Client: What surface of the target does the binder cover?

Consultant: A mostly helical face of 4a-hydroxytetrahydrobiopterin dehydratase from Paenibacillus, running along the helix near its C-terminus and reaching its N-terminus.

Client: Our 93-residue minibinder starts as the second sequence here.

Target: MNKLSEEAVTERLEKAEGWSREDGKWISKKYRFSRFLDGVAFVQEVANMAEKELNHHPMIAIDYKLVTLRLTSWNAGGLTELDFTAAARFDAAFEMGTTAQAT

Binder: NKEKSEEEKAKVIRRLFRVMIRYMEAIAALVREEKLTKEEKIKLFDSAYKTFKKNLEKKAATKKSYPLSPEDIEIFLKILKKFMKKLLNEENQ

Folding the sequences together gives this model.
């Protein structure tokens, strides 16, 4: 895994809506859900994708109806292309998920 | 309210294209940066397409207020598949 330059990170973040830099080595995004269990279902999808598709795992936090995903590449000591690929995948899952509903 | 329904459909289509095209472009960038094989690239694109198709079809079947009909989803997926093929062919040149 190749650590991205600061310029490359800035460029990728411009396309990663809602993702922001954290501590220089991490990117993070907060996802809000109308129902707690919708957030849990999203986390299940994220976990499956991380394990079965990407072989790359985010840090995952569930604060009631708020889910926070954080990404970095430990082996590279910073952000890599895989971190932004994973971010894009998780955003696609959020948009297409069955977790959004009107009650 | 036919006009309102068409506006909702257009918004959903634009959002889906944005996130799915972004992901497929991200796969292409990953393949280039990490020097993945052509087989690994094809596998990643096929997996993405299958997952998107499954999720969209499920959403249309289970959510009655979902703006896209099954026919709309078919057209969308055909367009997405053509885009995916373009990305696969660009790196062969």
């Amino acid at each position: 895994m190749n650590k991205l330059s600061e310029e490359a990170v800035t460029e990728r973040l411009e396309k990663a809506e809602g993702w922001s830099r954290e501590d220089g080595k991490w990117i993070s995004k907060k996802y809000r859900f109308s129902r707690f269990l919708d957030g849990v279902a999203f986390v299940q999808e994220v976990a499956n994708m991380a394990e079965k598709e990407l072989n790359h795992h985010p840090m995952i936090a569930i604060d009631y109806k708020l889910v926070t995903l954080r990404l970095t590449s430990w082996n590279a000591g910073g952000l890599t292309e895989l971190d932004f690929t994973a971010a894009a995948r998780f955003d696609a899952a959020f948009e297409m998920g069955t977790t959004a509903q009107a009650t | 309210n036919k006009e309102k329904s068409e506006e909702e459909k257009a918004k959903v289509i634009r959002r889906l294209f944005r996130v799915m095209i972004r992901y497929m472009e991200a796969i292409a960038a990953l393949v280039r940066e990490e020097k993945l094989t052509k087989e690994e690239k094809i596998k990643l694109f096929d997996s993405a397409y299958k997952t998107f198709k499954k999720n969209l079809e499920k959403k249309a079947a289970t959510k009655k207020s979902y703006p896209l009909s099954p026919e709309d989803i078919e057209i969308f997926l055909k367009i997405l598949k053509k885009f995916m093929k373009k990305l696969l062919n660009e790196e062969n040149q």

Consultant: The binder's first helix lies along the target from E81 to M96, and its second also meets M96. All structures and changes in binding here are predictions, not measurements. Each variant is compared with the current lead, initially your starting design.

Client: What does E34→K + S47→D do to the binder?

Consultant: Predicted affinity is lower. In the first helix, E34 rests against target M1 and hydrogen-bonds to the backbone of N2; lysine keeps only the M1 contact. In the second, S47 grazes target E53, while aspartate has no stable partner. Either swap could be responsible.

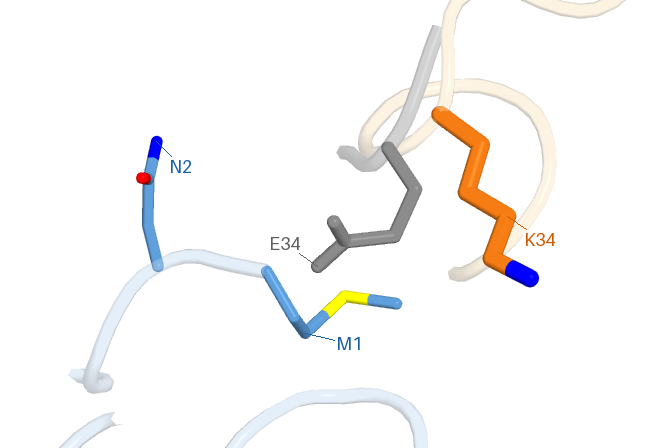
E34→K beside target M1 and N2, with the old side chain gray, the new one orange and target residues blue. The close-ups each come from a single predicted structure, whose polar contacts are dashed; the text follows the consensus of the predictions, so the two can differ.

Client: And Y23→F?

Consultant: It is predicted to bind far more weakly. Y23, in the first helix, lies against target T85, A88 and R89, and phenylalanine leaves no reliable docked structure. Only the hydroxyl is removed, so I infer that it matters, though those contacts don't show why.

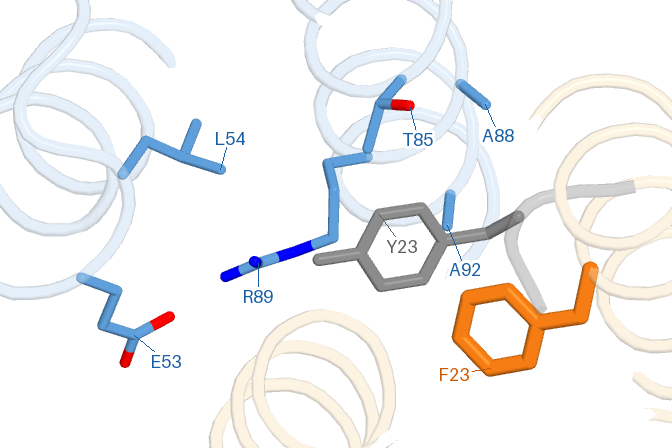
Y23→F near target E53, T85, A88 and R89.

Client: How about I27→L, one turn along?

Consultant: Computed binding is essentially unchanged. Both side chains only brush target T85, which may be why their shape matters little. I27 stays.

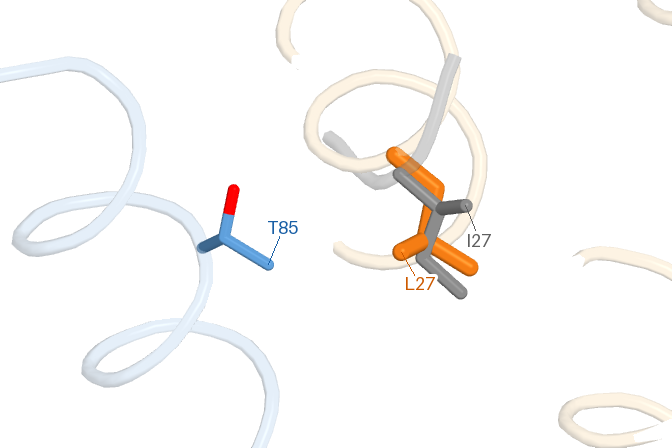
I27→L beside target T85.

Client: What happens with M20→W?

Consultant: That swap is expected to hurt. M20 reaches from the first helix to target M96, whereas tryptophan finds no lasting contact, and binder F52 loses target A92. The rigid ring may fit poorly where a flexible chain settles.

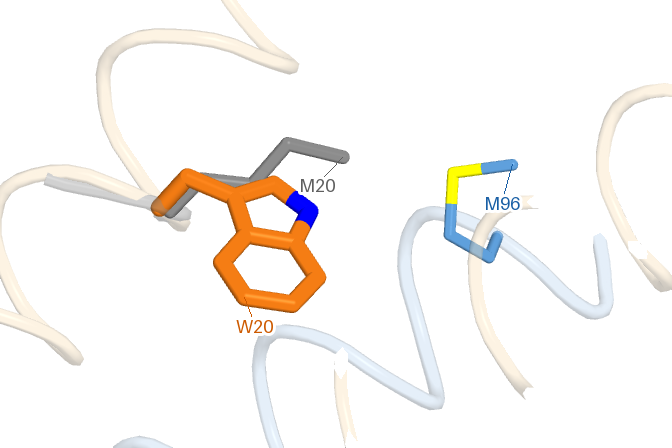
M20→W beside target M96.

Client: And the pair E34→A + K63→P?

Consultant: Computed binding goes down sharply. Alanine removes the carboxylate beside target M1 and N2, and proline stiffens a binder loop where K63 skims target A100 and Q101. The complex is too uncertain to read, and I can't separate the swaps.

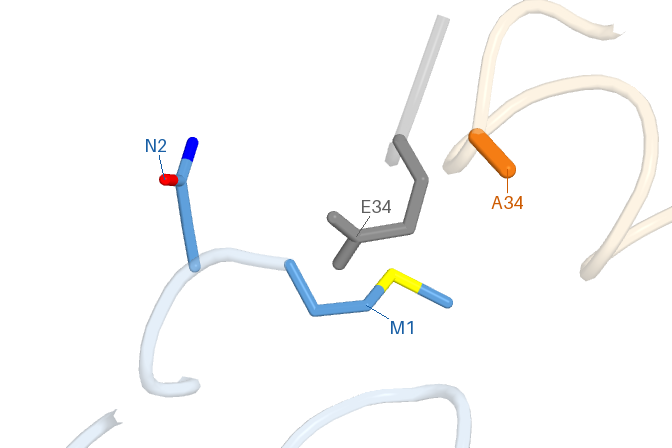
E34→A beside target M1 and N2.

Client: What about E34→R alone?

Consultant: Predicted affinity is much lower. Arginine holds neither glutamate's contact with target M1 nor its bond to N2. A carboxylate can accept a hydrogen bond from a backbone NH, which lysine, alanine and arginine side chains cannot, so that may be what this site needs.

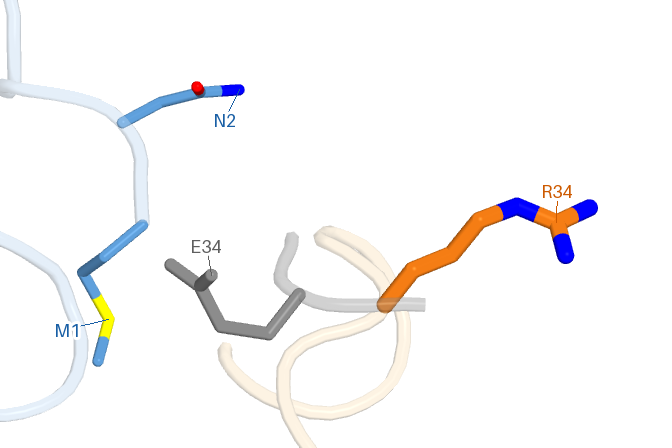
E34→R beside target M1 and N2.

Client: In the second helix, what does F52→Y do?

Consultant: It is inferior by the score. F52 sits against target A92 and M96. Tyrosine keeps both, adds A93 and hydrogen-bonds to R89, but binder R22 and A26 lose hydrogen bonds to target K15 and T85. Accommodating the hydroxyl may shift the first helix, outweighing the new contacts.

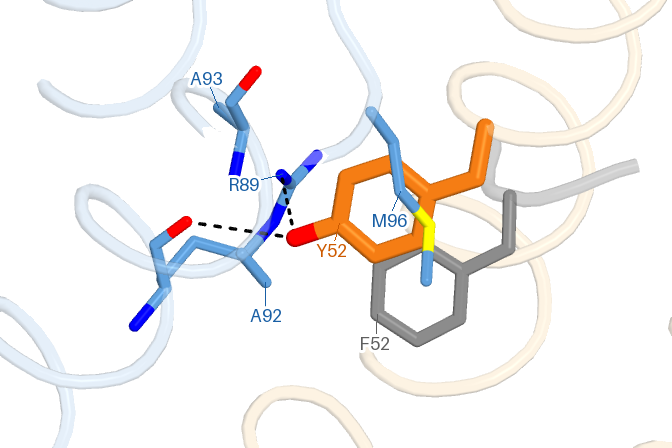
F52→Y among target R89, A92, A93 and M96.

Client: And K59→V, further along that helix?

Consultant: The variant is predicted to bind much more weakly. K59 hydrogen-bonds to the backbone of target G97. Valine is short, cannot make that bond and suits helices less well. Any of these could matter, but no trustworthy complex emerges to check.

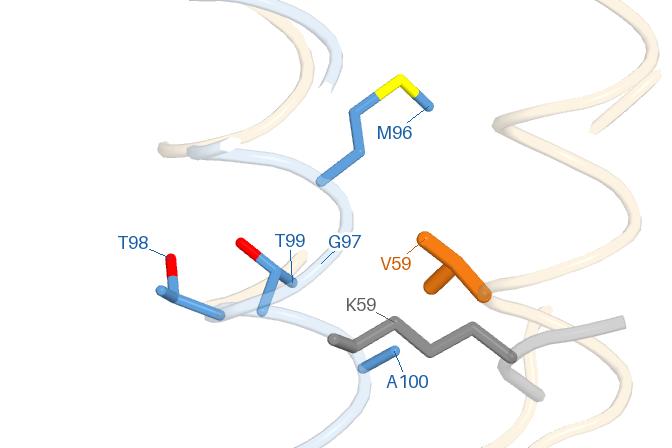
K59→V near target M96, G97 and T99.

Client: How does A26→Y + E34→A fare?

Consultant: Predicted affinity drops steeply. A26, in the first helix, touches target T85 and bonds to it through its own backbone. A large ring could crowd that spot, but the carboxylate facing target N2 also goes, and the uncertain placement leaves the cause open.

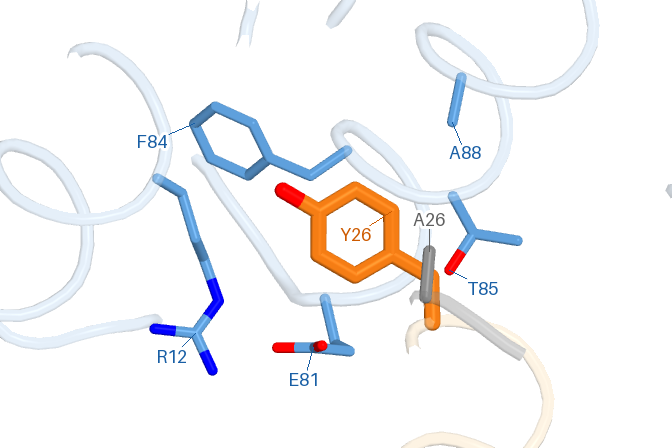
A26→Y near target E81, F84, T85 and A88.

Client: Then A26→V by itself?

Consultant: It is expected to hurt badly, and the binder has no dependable position on the target. Valine branches right beside the backbone, which might disturb the helix or its close approach to target T85.

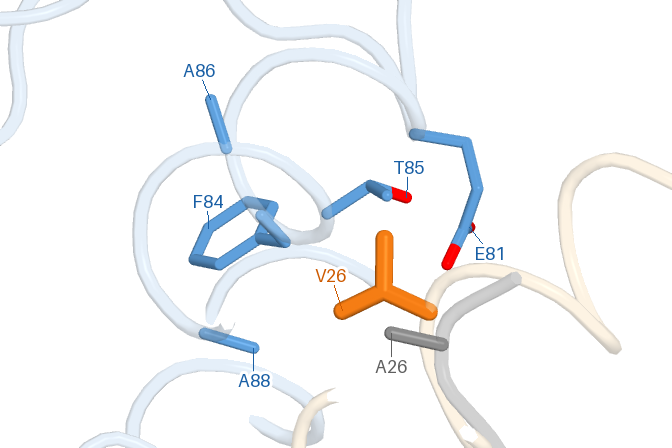
A26→V laid onto the earlier design's pose, near target E81, F84, T85 and A88.

Client: What does K63→F do in the loop?

Consultant: Computed binding goes down a long way. A flexible, charged residue becomes an oily ring, and no credible docking remains. Lysine's faint contacts with target A100 and Q101 don't explain so large an effect.

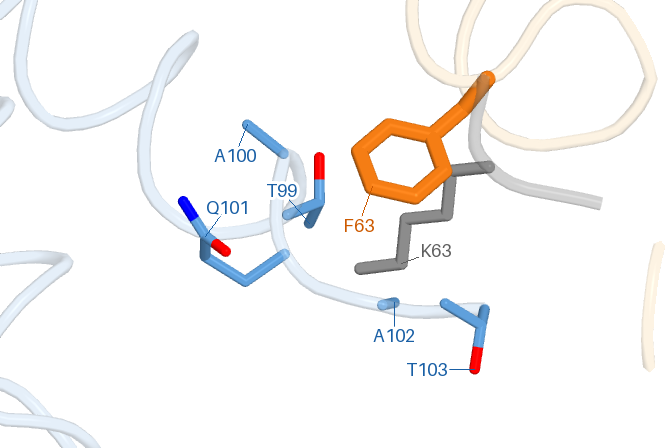
K63→F near target T99, A100 and Q101.

Client: And F52→L?

Consultant: This one is far inferior by the score. Leucine keeps target M96 but loses A92, and binder A29 and E33 come away from target E81. Taken with tyrosine, this suggests a site that suits phenylalanine's size and nonpolar ring.

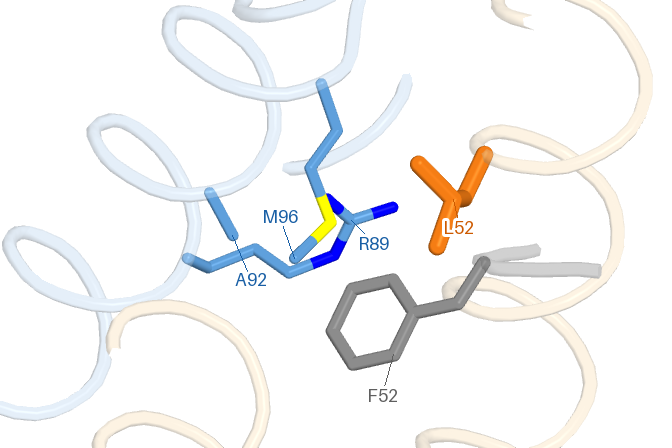
F52→L near target R89, A92 and M96.

Client: What about A26→E?

Consultant: It is predicted to bind more tightly, and becomes the current lead. Glutamate keeps alanine's contact and backbone bond with target T85 and adds F84 and A88, despite the nearby negative charge of target E81. Its flexible stem, unbranched near the backbone, probably reaches across this surface in a way valine or tyrosine cannot.

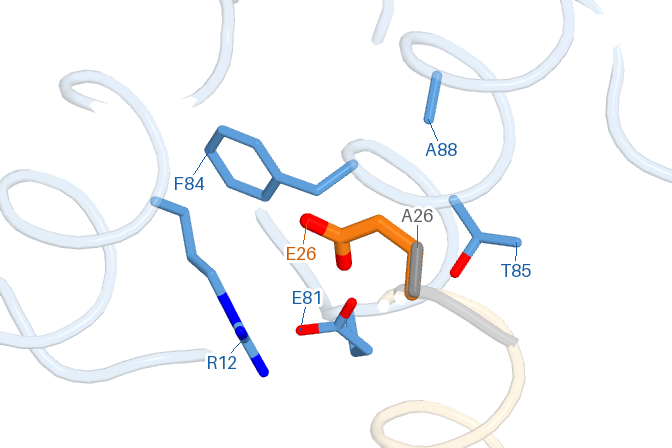
A26→E among target R12, E81, F84, T85 and A88.

Client: On that lead, what does A29→K do?

Consultant: Predicted affinity is far lower. A29, in the first helix, rests against target E81, which might seem to invite a lysine. Instead, lysine loses that contact and lands near the target's positive R12 and K15, while binder E26 loses its bond to T85. Repulsion is a likely cause.

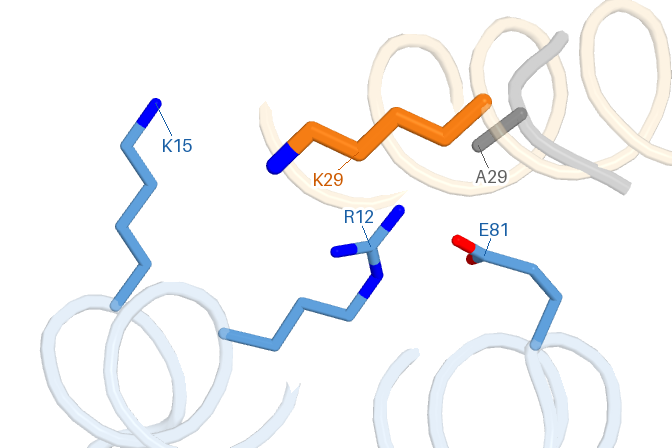
A29→K near target R12, K15 and E81.

Client: And Y23→E?

Consultant: Computed binding falls heavily. Glutamate forms a salt bridge with target R89 but gives up tyrosine's contacts with T85 and A88, and binder M20 loses target M96. Since phenylalanine also fares poorly, the site seems to need both ring and hydroxyl.

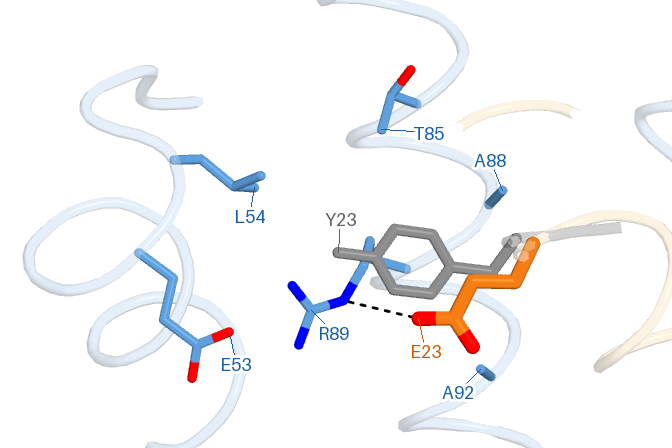
Y23→E near target E53, T85, A88 and R89.

Client: How about N55→E, in the second helix?

Consultant: Predicted affinity stays about level. Glutamate keeps asparagine's contact with target M96 and gains a salt bridge to R89, but sits close to the target's negative E53. Attraction and repulsion may cancel. The current lead keeps N55.

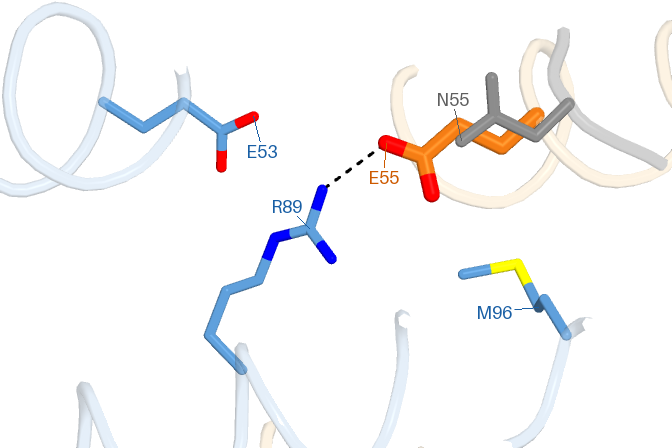
N55→E among target E53, R89 and M96.

Client: What comes of M20→I + K59→H?

Consultant: The pair is expected to help, and both swaps join the current lead. Isoleucine only grazes target M96, where methionine made firmer contact. Histidine gives up the hydrogen bond that lysine makes to the M96 backbone in the previous lead, and lies against M96 and G97. Elsewhere, binder L16 gains target E95, and Y23 hydrogen-bonds to target E53 while losing T85. The interface may settle better overall, but neither swap can be credited alone.

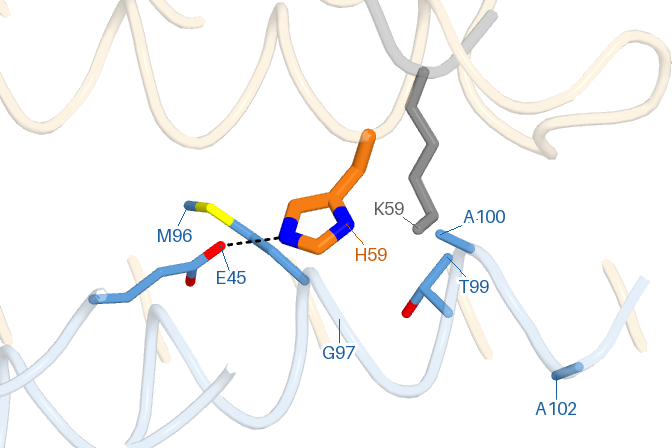
K59→H near target M96, G97, T99 and A100.

Client: And A29→K + T51→I?

Consultant: That variant is predicted to bind far more weakly, with no convincing bound arrangement. T51, in the second helix, hydrogen-bonds to target E53 and, through its backbone, to R89; isoleucine lacks its hydroxyl. But A29→K, replacing the alanine against target E81, is already expected to hurt badly alone, so T51's share is unknown.

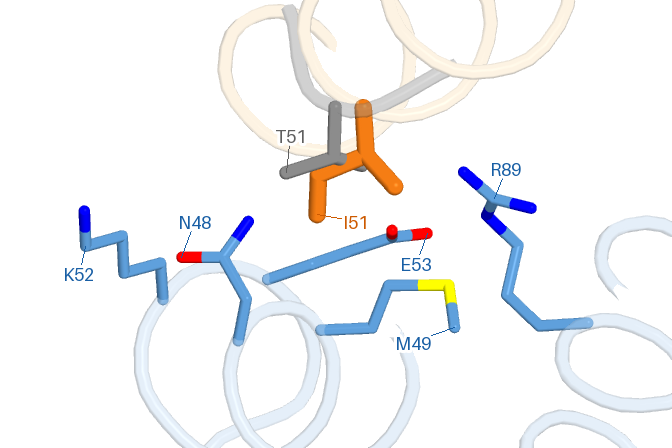
T51→I laid onto the earlier design's pose, near target M49, K52, E53 and R89.

Client: Which design is best overall?

Consultant: The one carrying M20→I + A26→E + K59→H. Its predicted affinity is higher than the starting design's, and its interface is modelled with confidence.

Final binder: NKEKSEEEKAKVIRRLFRVIIRYMEEIAALVREEKLTKEEKIKLFDSAYKTFKKNLEKHAATKKSYPLSPEDIEIFLKILKKFMKKLLNEENQ

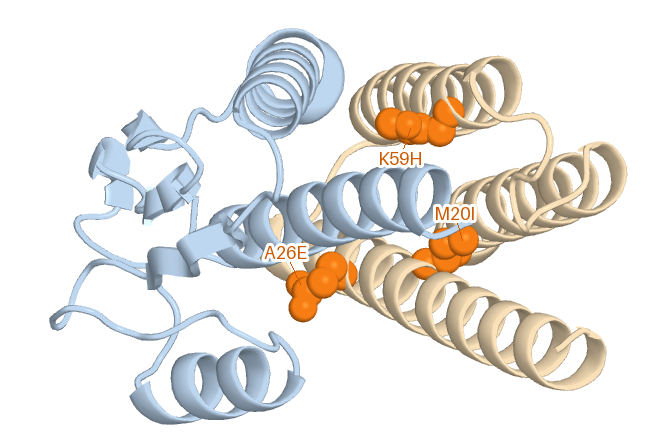
The final complex, with the target pale blue, the binder pale orange and the side chains that differ from the start as orange spheres.

Client: So what does this target want from a binder?

Consultant: The predictions favor nonpolar contact along its helix, with polar anchors around it. In the binder's first helix, that means tyrosine at 23 against target A88, R89 and E53, glutamate at 26 across F84, T85 and A88, and glutamate at 34 by the N-terminus. Small alanine suits 29. Binder R15 and R22 form salt bridges with target E95 and D91, and V19 and L30 add nonpolar contact, though these four are untested.

Around target M96, the predictions favor phenylalanine at binder position 52, and isoleucine at 20 together with histidine at 59. Position 27 tolerates leucine and 55 tolerates glutamate, while lysine remains the safest choice at 63.

They disfavor positive charge at 29 or 34, valine at 26 or 59, tryptophan at 20, phenylalanine at 63, and both replacements tried at each of 23 and 52. A new hydrogen bond or salt bridge appears to be worth little when it costs contacts elsewhere.